The binder covers a patch of a Streptomyces ester cyclase where helices and neighboring loops present small, mostly nonpolar side chains with charged ones around them. All structures and outcomes here are computed, so every effect on binding is a prediction and none is a measurement.

Target sequence: MDNKTLARRLLEETADHDRGPVYARHCTPDYVEHDPNMAQESVGLAEAARVYRELMEAFGLTHRAQSMVAEGDLVCARFVLRGRHTGAYQGNPPSGASFEATGHVTLRFDDGKIAESWFNWGLAGALRQLGSPPDTVL

Starting minibinder, 71 residues: SNYDVLSELWDMGMEYKENRDTTGKTFDEVVEEMQEKLEAYEEEYDVDEDDSEELQEDLEFIVAVFRVALA

Computed backbone of the complex, before any changes:
């Protein structure tokens, strides 16, 4: 299976609940994730998976790959993610609001596993949409 | 479900990592507890041999992740 197909599966596999650790097995144990939305410059797999699990529990995220390019061990994908605030998040009860965000990720593969990721996605816009129900900030 | 037990095992790793300075346990002791929890789950839900082998591989992966994180 080529890296582009693997990347699409990873992005588009849907979890209804706390399934982050299972998806993390598609990564190397020494995986490094870069995401400007996080406080740290980069995080390892344990922290990345915990953050993903919290987001999935609260928002039921779905991802769809829009376009992808691959060269060597790298896959770059443009994606859209959608969520709905149906679970408690960081002490806040669910609002029921929906949101959509766009983003890009570059994945570096090592022998069919993801070793490193660079995310850039519109978290601020998503939070704005959640902060103004039913009046999203759009 | 099998995803639920794996999430609990992952949580045990995170709990150790977050409380490393105050826990009285070593990480090897936590791994033993993870193994016991997986075995109890498999007995309770009558997990078949193929699924049991896959879950064991998943536990070993989780352990490898946390050994890296703790290094």
């Amino acid at each position: 299976m080529d890296n582009k197909t693997l990347a699409r599966r990873l992005l588009e596999e849907t979890a209804d609940h706390d399934r982050g650790p299972v998806y993390a097995r598609h990564c190397t144990p020494d995986y490094v994730e870069h995401d400007p939305n996080m406080a740290q410059e980069s995080v390892g797999l344990a922290e990345a998976a915990r953050v993903y699990r919290e987001l999935m529990e609260a928002f039921g995220l779905t991802h769809r790959a829009q376009s992808m390019v691959a060269e060597g061990d790298l896959v770059c994908a443009r994606f859209v993610l959608r969520g709905r605030h149906t679970g408690a998040y960081q002490g806040n009860p669910p609002s029921g609001a929906s949101f959509e965000a766009t983003g890009h990720v570059t994945l570096r593969f090592d022998d069919g596993k993801i070793a490193e990721s660079w995310f850039n996605w519109g978290l601020a816009g998503a939070l704005r949409q959640l902060g103004s129900p039913p009046d999203t900030v759009l | 479900s099998n995803y639920d037990v794996l999430s609990e095992l992952w949580d045990m790793g995170m709990e150790y990592k977050e409380n490393r300075d105050t826990t009285g346990k070593t990480f090897d002791e936590v791994v033993e507890e993870m193994q016991e929890k997986l075995e109890a789950y498999e007995e309770e839900y009558d997990v078949d041999e193929d699924d049991s082998e896959e879950l064991q591989e998943d536990l070993e992966f989780i352990v490898a992740v946390f050994r890296v994180a703790l290094a």

On the target, Pro21, Ala24, Leu45, Ala46 and Ala49 supply helical nonpolar surface, with Pro29 in a nearby loop and Arg25, Arg50 and Arg53 adding positive charge. The binder meets this patch with its first and third helices. Every substitution is made in the binder, and each variant is compared with the parent sequence, the best design up to that point.

## Variant 1: glutamine at 10

Problem: What does p.Trp10Gln do in the binder's first helix?

Solution: It underperforms in silico. Trp10 rests against target Pro21, Leu45, Ala46 and Ala49, whereas the glutamine variant cannot be placed reliably on the target. A smaller, polar amide is probably a poor cover for this nonpolar surface.

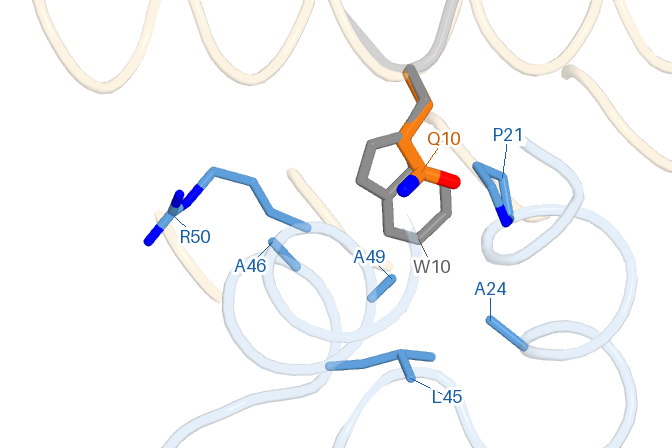
The p.Trp10Gln variant is overlaid on the parent pose, with the old side chain gray, the new one orange, and target residues including Pro21, Leu45 and Ala49 blue. Dashes in these pictures mark polar contacts in a single prediction; the discussion ignores those that don't recur across predictions.

## Variant 2: histidine at 10

Problem: How does p.Trp10His fare, given that it keeps an aromatic ring?

Solution: The predicted effect is strongly negative. The tryptophan's contacts give way to an uncertain binding arrangement. Histidine is smaller and much more polar, which suggests that aromaticity alone is not enough.

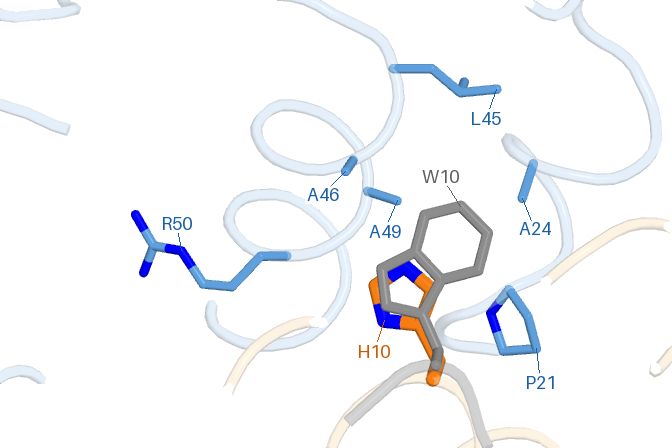
The p.Trp10His substitution is shown with target Pro21, Leu45, Ala46 and Ala49.

## Variant 3: glutamine at 65

Problem: What follows from p.Val65Gln in the third helix?

Solution: It is predicted to diminish binding sharply. Val65 lies against target Pro29, Leu45 and Ala46, and with glutamine no dependable pose emerges. An amide buried here would likely give up water without finding hydrogen-bond partners.

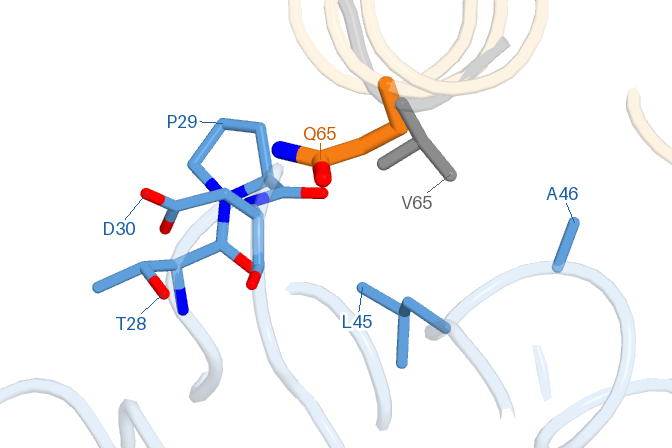
The p.Val65Gln variant is overlaid on the parent pose near target Pro29, Leu45 and Ala46.

## Variant 4: proline at 20

Problem: Does p.Arg20Pro, in a binder loop, make a difference?

Solution: It outperforms the parent sequence in silico and replaces it. Neither residue keeps a steady hold on the target. Elsewhere, binder Leu6 gains target Pro21 while Trp10 loses Leu45. Proline may stiffen the loop, but the contacts do not explain the gain.

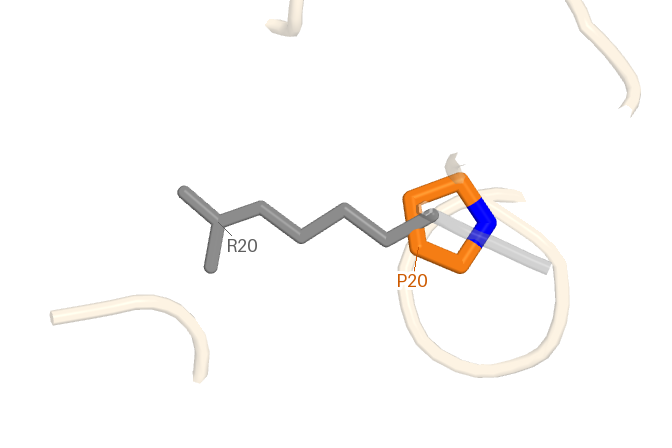
The p.Arg20Pro substitution is shown, with no target residue near enough to draw.

## Variant 5: leucine at 11

Problem: What happens when p.Asp11Leu makes an acidic position in the first helix nonpolar?

Solution: The predicted effect is negative. Asp11 forms a salt bridge with target Arg53, which leucine only grazes. The likely cost is the loss of that charge pair with little packing in return.

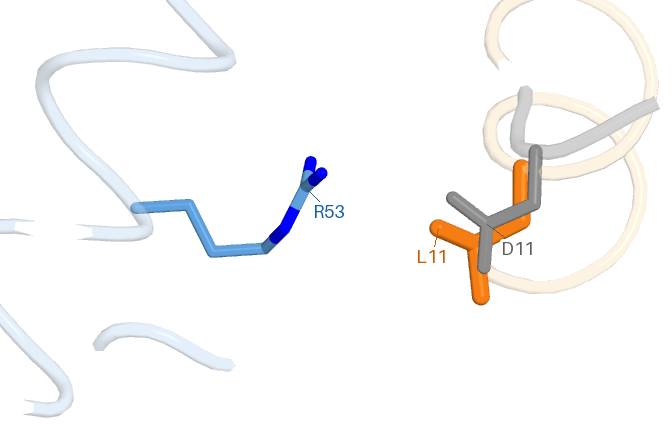
The p.Asp11Leu substitution is shown beside target Arg53.

## Variant 6: methionine at 3

Problem: How does p.Tyr3Met, near the start of the first helix, compare?

Solution: It is predicted to boost binding and is carried forward. In the current parent, Tyr3 hydrogen-bonds to the backbone of target His17 and Arg19 and touches Val22. Methionine gives up those bonds and nestles against Arg19 and Val22, while binder Phe61 gains target Cys27. A flexible nonpolar chain may fit this edge better than a rigid ring.

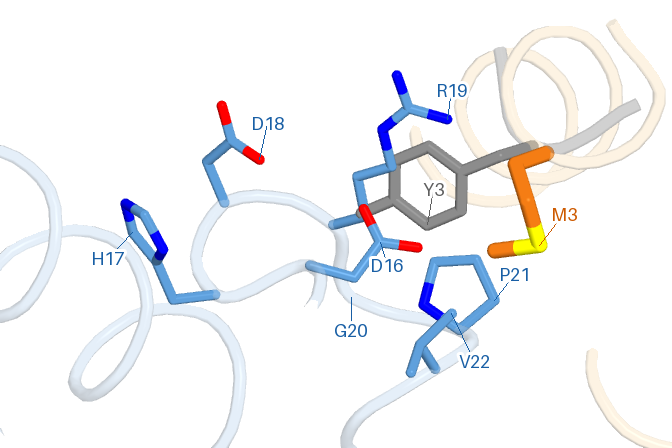
The p.Tyr3Met substitution is shown with target His17, Arg19 and Val22.

## Variant 7: asparagine at 10

Problem: What is the effect of p.Trp10Asn?

Solution: This variant underperforms badly in silico. Trp10 now spans target Gly20, Pro21, Ala24, Ala46 and Ala49, while asparagine leaves the binder's placement in doubt. Like glutamine, it seems too small and polar for the site.

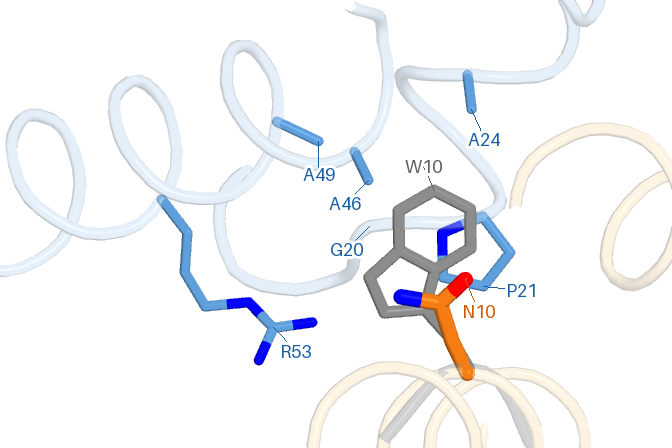
The p.Trp10Asn variant is overlaid on the parent pose near target Gly20, Pro21, Ala24 and Ala49.

## Variant 8: valine at 3

Problem: What does p.Met3Val, a shorter nonpolar choice, bring?

Solution: It is predicted to diminish binding. Valine touches the same target Arg19 and Val22, although binder Phe61 loses Cys27 and Ile62 gains Pro21. The direct contacts do not account for the drop; methionine's reach, or its greater preference for helices, may matter.

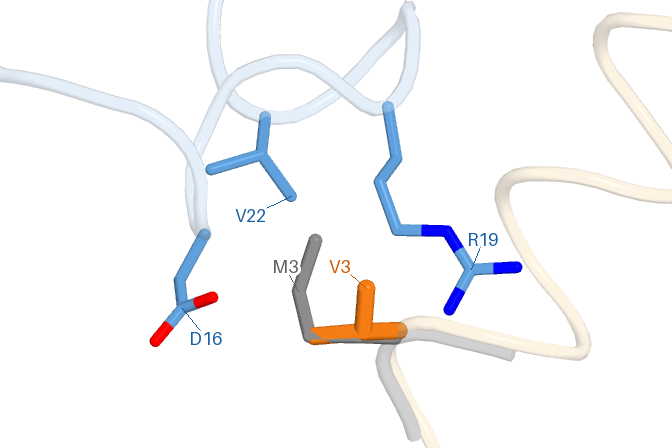
The p.Met3Val substitution is shown with target Arg19 and Val22.

## Variant 9: tryptophan at 68

Problem: How does the interface respond to p.Val68Trp, near the end of the third helix?

Solution: The predicted effect is large and negative. Both side chains touch target Asp30, so the added bulk finds no new partner. Binder Asp58 gains packing against Arg25, but Lys17 and Val65 lose Ala46, and Phe61 loses Cys27. The big ring plausibly pushes the binder out of its seat.

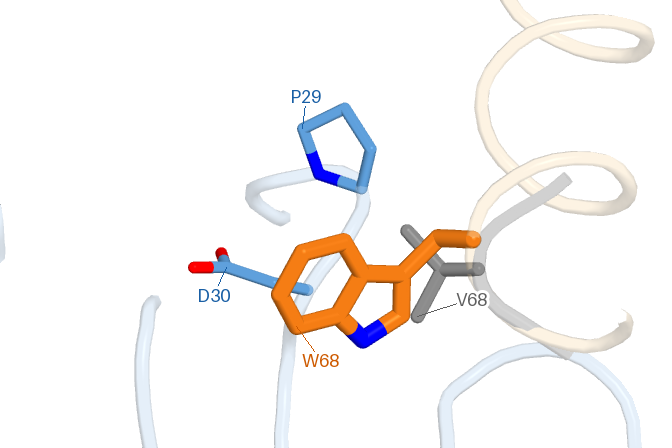
The p.Val68Trp substitution is shown beside target Pro29 and Asp30.

## Variant 10: alanine at 61

Problem: What happens when p.Phe61Ala removes a ring from the third helix?

Solution: The variant outperforms by a wide margin in silico and becomes the parent sequence. Phe61 touches target Ala24, Arg25, Cys27, Pro29 and Leu45; alanine keeps only Ala24.

The neighbors rearrange. Binder Trp10 trades Ala24 for Leu45, and Val65 trades Ala46 for Ala24. Binder Lys17 loses a salt bridge to Glu47, and Asp11 comes near the like-charged target Asp18, neither of which looks helpful. One reading is that the ring props the helix away from the surface and alanine lets it settle. A residue with many contacts is not necessarily a good fit.

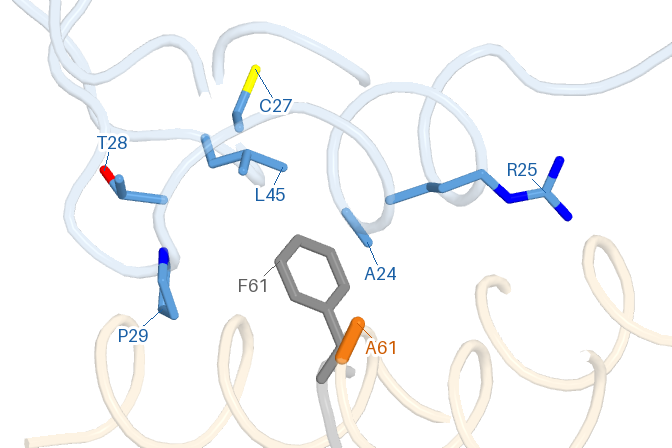
The p.Phe61Ala substitution is shown with target Ala24, Arg25, Cys27, Pro29 and Leu45.

## Variant 11: leucine at 17

Problem: What comes of p.Lys17Leu in the first helix?

Solution: The predicted effect is neutral, and the parent sequence stays. Binder Lys17 leans on target Ala46, which leucine merely brushes. Neither the charge nor this contact appears to contribute much.

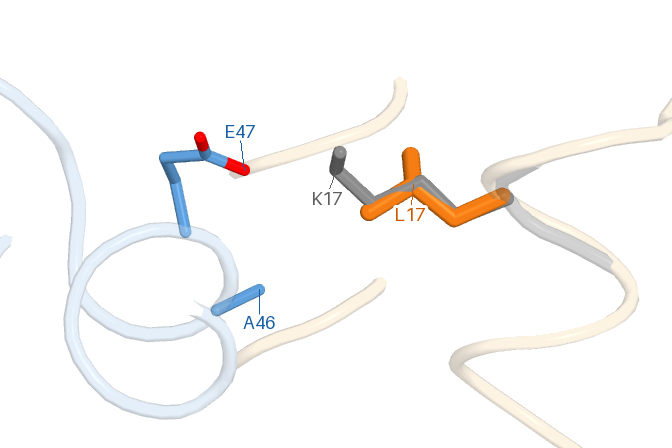
The p.Lys17Leu substitution is shown near target Ala46 and Glu47.

## Variant 12: phenylalanine at 10

Problem: How does p.Trp10Phe compare with the parent sequence?

Solution: The two perform about equally in silico, and tryptophan is retained. Phenylalanine preserves contact with target Gly20, Pro21, Leu45 and Ala49. It misses Ala46, which binder Phe66 picks up. Set beside histidine, this suggests that a broad hydrophobic ring is what counts.

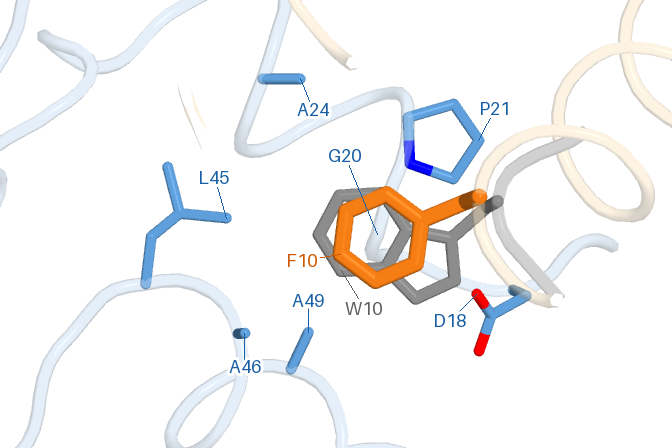
The p.Trp10Phe substitution is shown with target Gly20, Pro21, Leu45, Ala46 and Ala49.

## Variant 13: serine at 23

Problem: Does p.Thr23Ser, in a binder loop, change the picture?

Solution: Predicted binding is essentially unchanged, so threonine remains. Neither residue makes lasting contact with the target, and the missing methyl group seems to matter little.

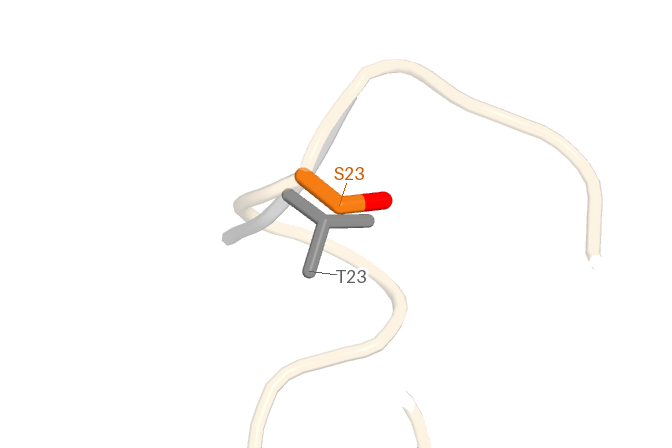
The p.Thr23Ser substitution is shown, with no target residue within drawing range.

## Variant 14: alanine at 8

Problem: What does p.Glu8Ala do in the first helix?

Solution: It comes out level in silico and is not adopted. Neither glutamate nor alanine engages the target steadily, so this charge appears dispensable even though its helix is part of the interface.

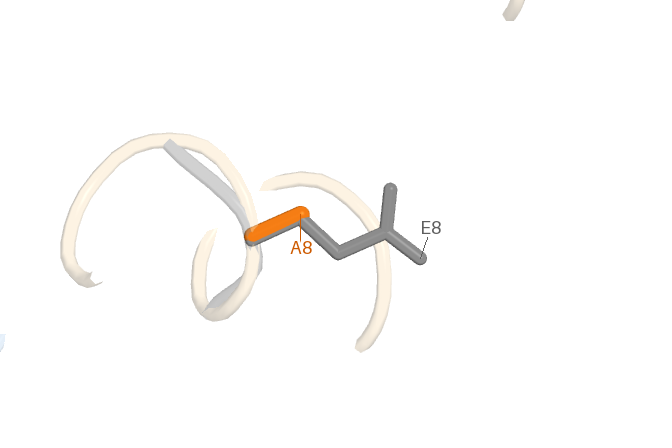
The p.Glu8Ala substitution is shown, with no target residue close enough to appear.

## Variant 15: leucine at 65

Problem: What results from p.Val65Leu, which adds one carbon?

Solution: It is predicted to diminish binding. Val65 touches target Ala24 and Leu45, but leucine keeps only Leu45, and binder Trp10 loses its own contact with that residue. Together with the glutamine result, this points to a snug site suited to a compact nonpolar side chain.

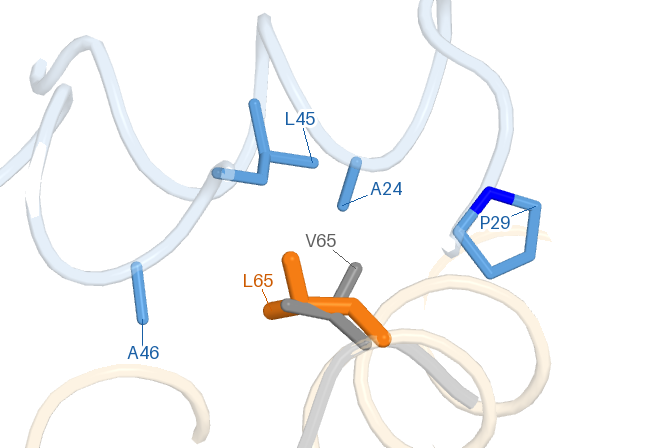
The p.Val65Leu substitution is shown with target Ala24, Pro29, Leu45 and Ala46.

## Variant 16: leucine at 10

Problem: How does p.Trp10Leu, nonpolar but without a ring, perform?

Solution: It underperforms in silico. Of the tryptophan's target partners, Gly20, Pro21, Leu45, Ala46 and Ala49, leucine reaches only Gly20. Binder Met14 also loses Arg50, and Lys17 loses Ala46. A new hydrogen bond from Ser7 to target Asp18 and a contact from Phe66 to Ala46 apparently fail to compensate. The position seems to need breadth as well as hydrophobicity.

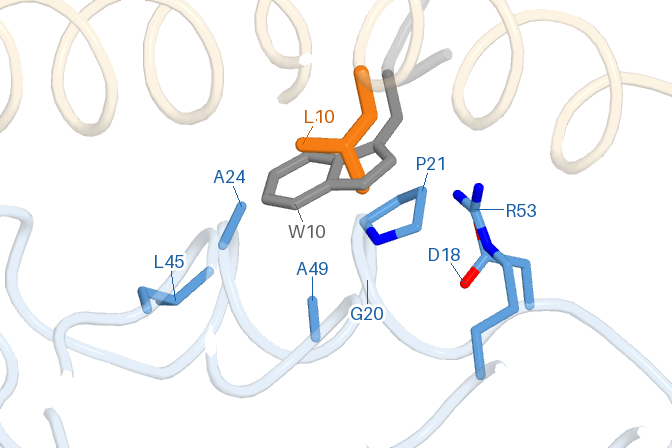
The p.Trp10Leu substitution is shown with target Gly20, Pro21, Leu45 and Ala49.

## Variant 17: arginine at 10

Problem: What about p.Trp10Arg, with its long, charged side chain?

Solution: The predicted effect is severely negative. The parent's packing across the nonpolar patch gives way to a complex with no trustworthy pose. Arginine has the length, but burying its charge here is probably costly.

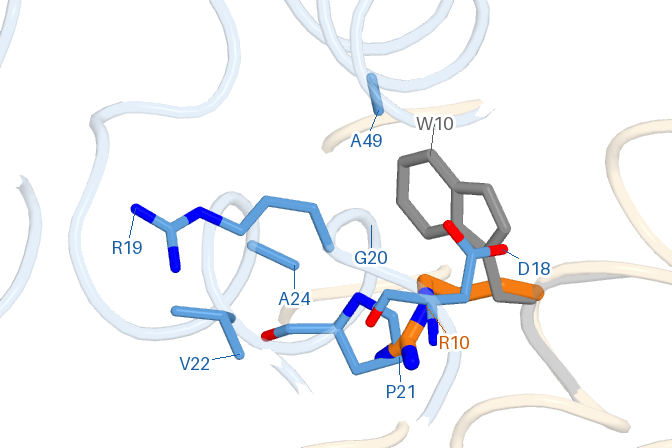
The p.Trp10Arg variant is overlaid on the parent pose near target Gly20, Pro21, Ala24 and Ala49.

## Variant 18: alanine at 17

Problem: What happens when p.Lys17Ala trims the side chain to a methyl group?

Solution: No clear effect is predicted, and lysine is kept. The contact with target Ala46 disappears at no evident cost. As with leucine, the position looks tolerant.

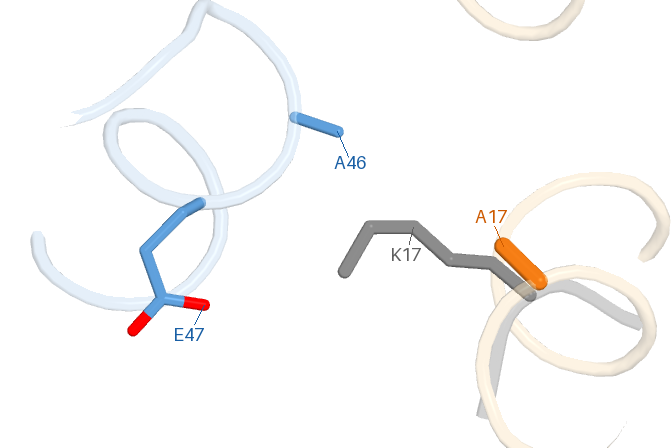
The p.Lys17Ala substitution is shown near target Ala46 and Glu47.

## Variant 19: tyrosine at 7

Problem: What does p.Ser7Tyr bring to the first helix?

Solution: It ties with the parent sequence in silico, so serine stays. Ser7 skims target His17, Asp18 and Pro21, while tyrosine presses against Asp18 and Pro21. The closer contact brings no predicted benefit, perhaps because covering a charged group offsets the extra packing.

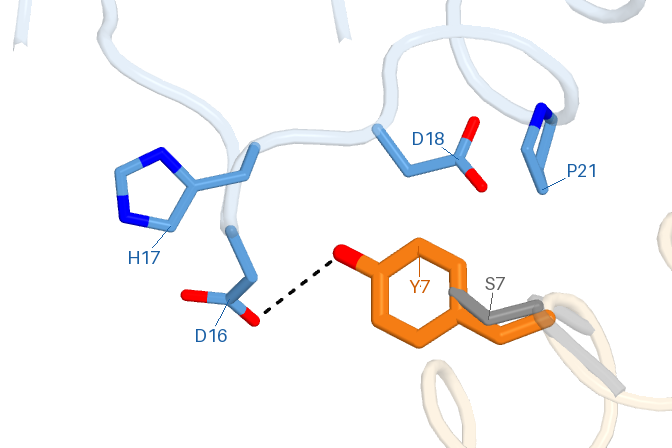
The p.Ser7Tyr substitution is shown with target His17, Asp18 and Pro21.

## What the target wants

The best design is variant 10, which carries p.Tyr3Met + p.Arg20Pro + p.Phe61Ala. It far outperforms the starting binder in silico, and its interface is modeled with confidence.

Final sequence: SNMDVLSELWDMGMEYKENPDTTGKTFDEVVEEMQEKLEAYEEEYDVDEDDSEELQEDLEAIVAVFRVALA

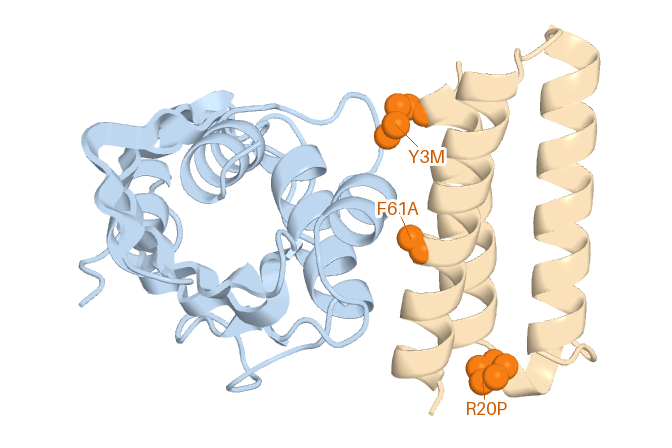
The whole final complex is shown with the target pale blue, the binder pale orange, and side chains that differ from the start as orange spheres.

The predictions favor a broad hydrophobic ring at binder position 10, tryptophan or phenylalanine, lying across target Gly20, Pro21, Leu45 and Ala49. Along the third helix they favor small nonpolar residues: Ala61 against Ala24, Val65 against Ala24 and Leu45, and Val68 beside Pro29 and Asp30.

At the edge, methionine is preferred at binder position 3, where it ends up against target His17 and Pro21. Proline is favored at binder position 20, for reasons the contacts leave open. Binder Asp58 pairs with target Arg25, although no variant tests that bridge. Aspartate is preferred to leucine at position 11, but that comparison comes from a pose with an Arg53 salt bridge that the final design lacks. Binder positions 7, 8, 17 and 23 tolerate the substitutions tried.

The predictions argue against polar or charged side chains at position 10, as well as the narrower leucine. They also disfavor glutamine at 65 and extra bulk at 61, 65 or 68, where a close fit appears to matter more than a large side chain.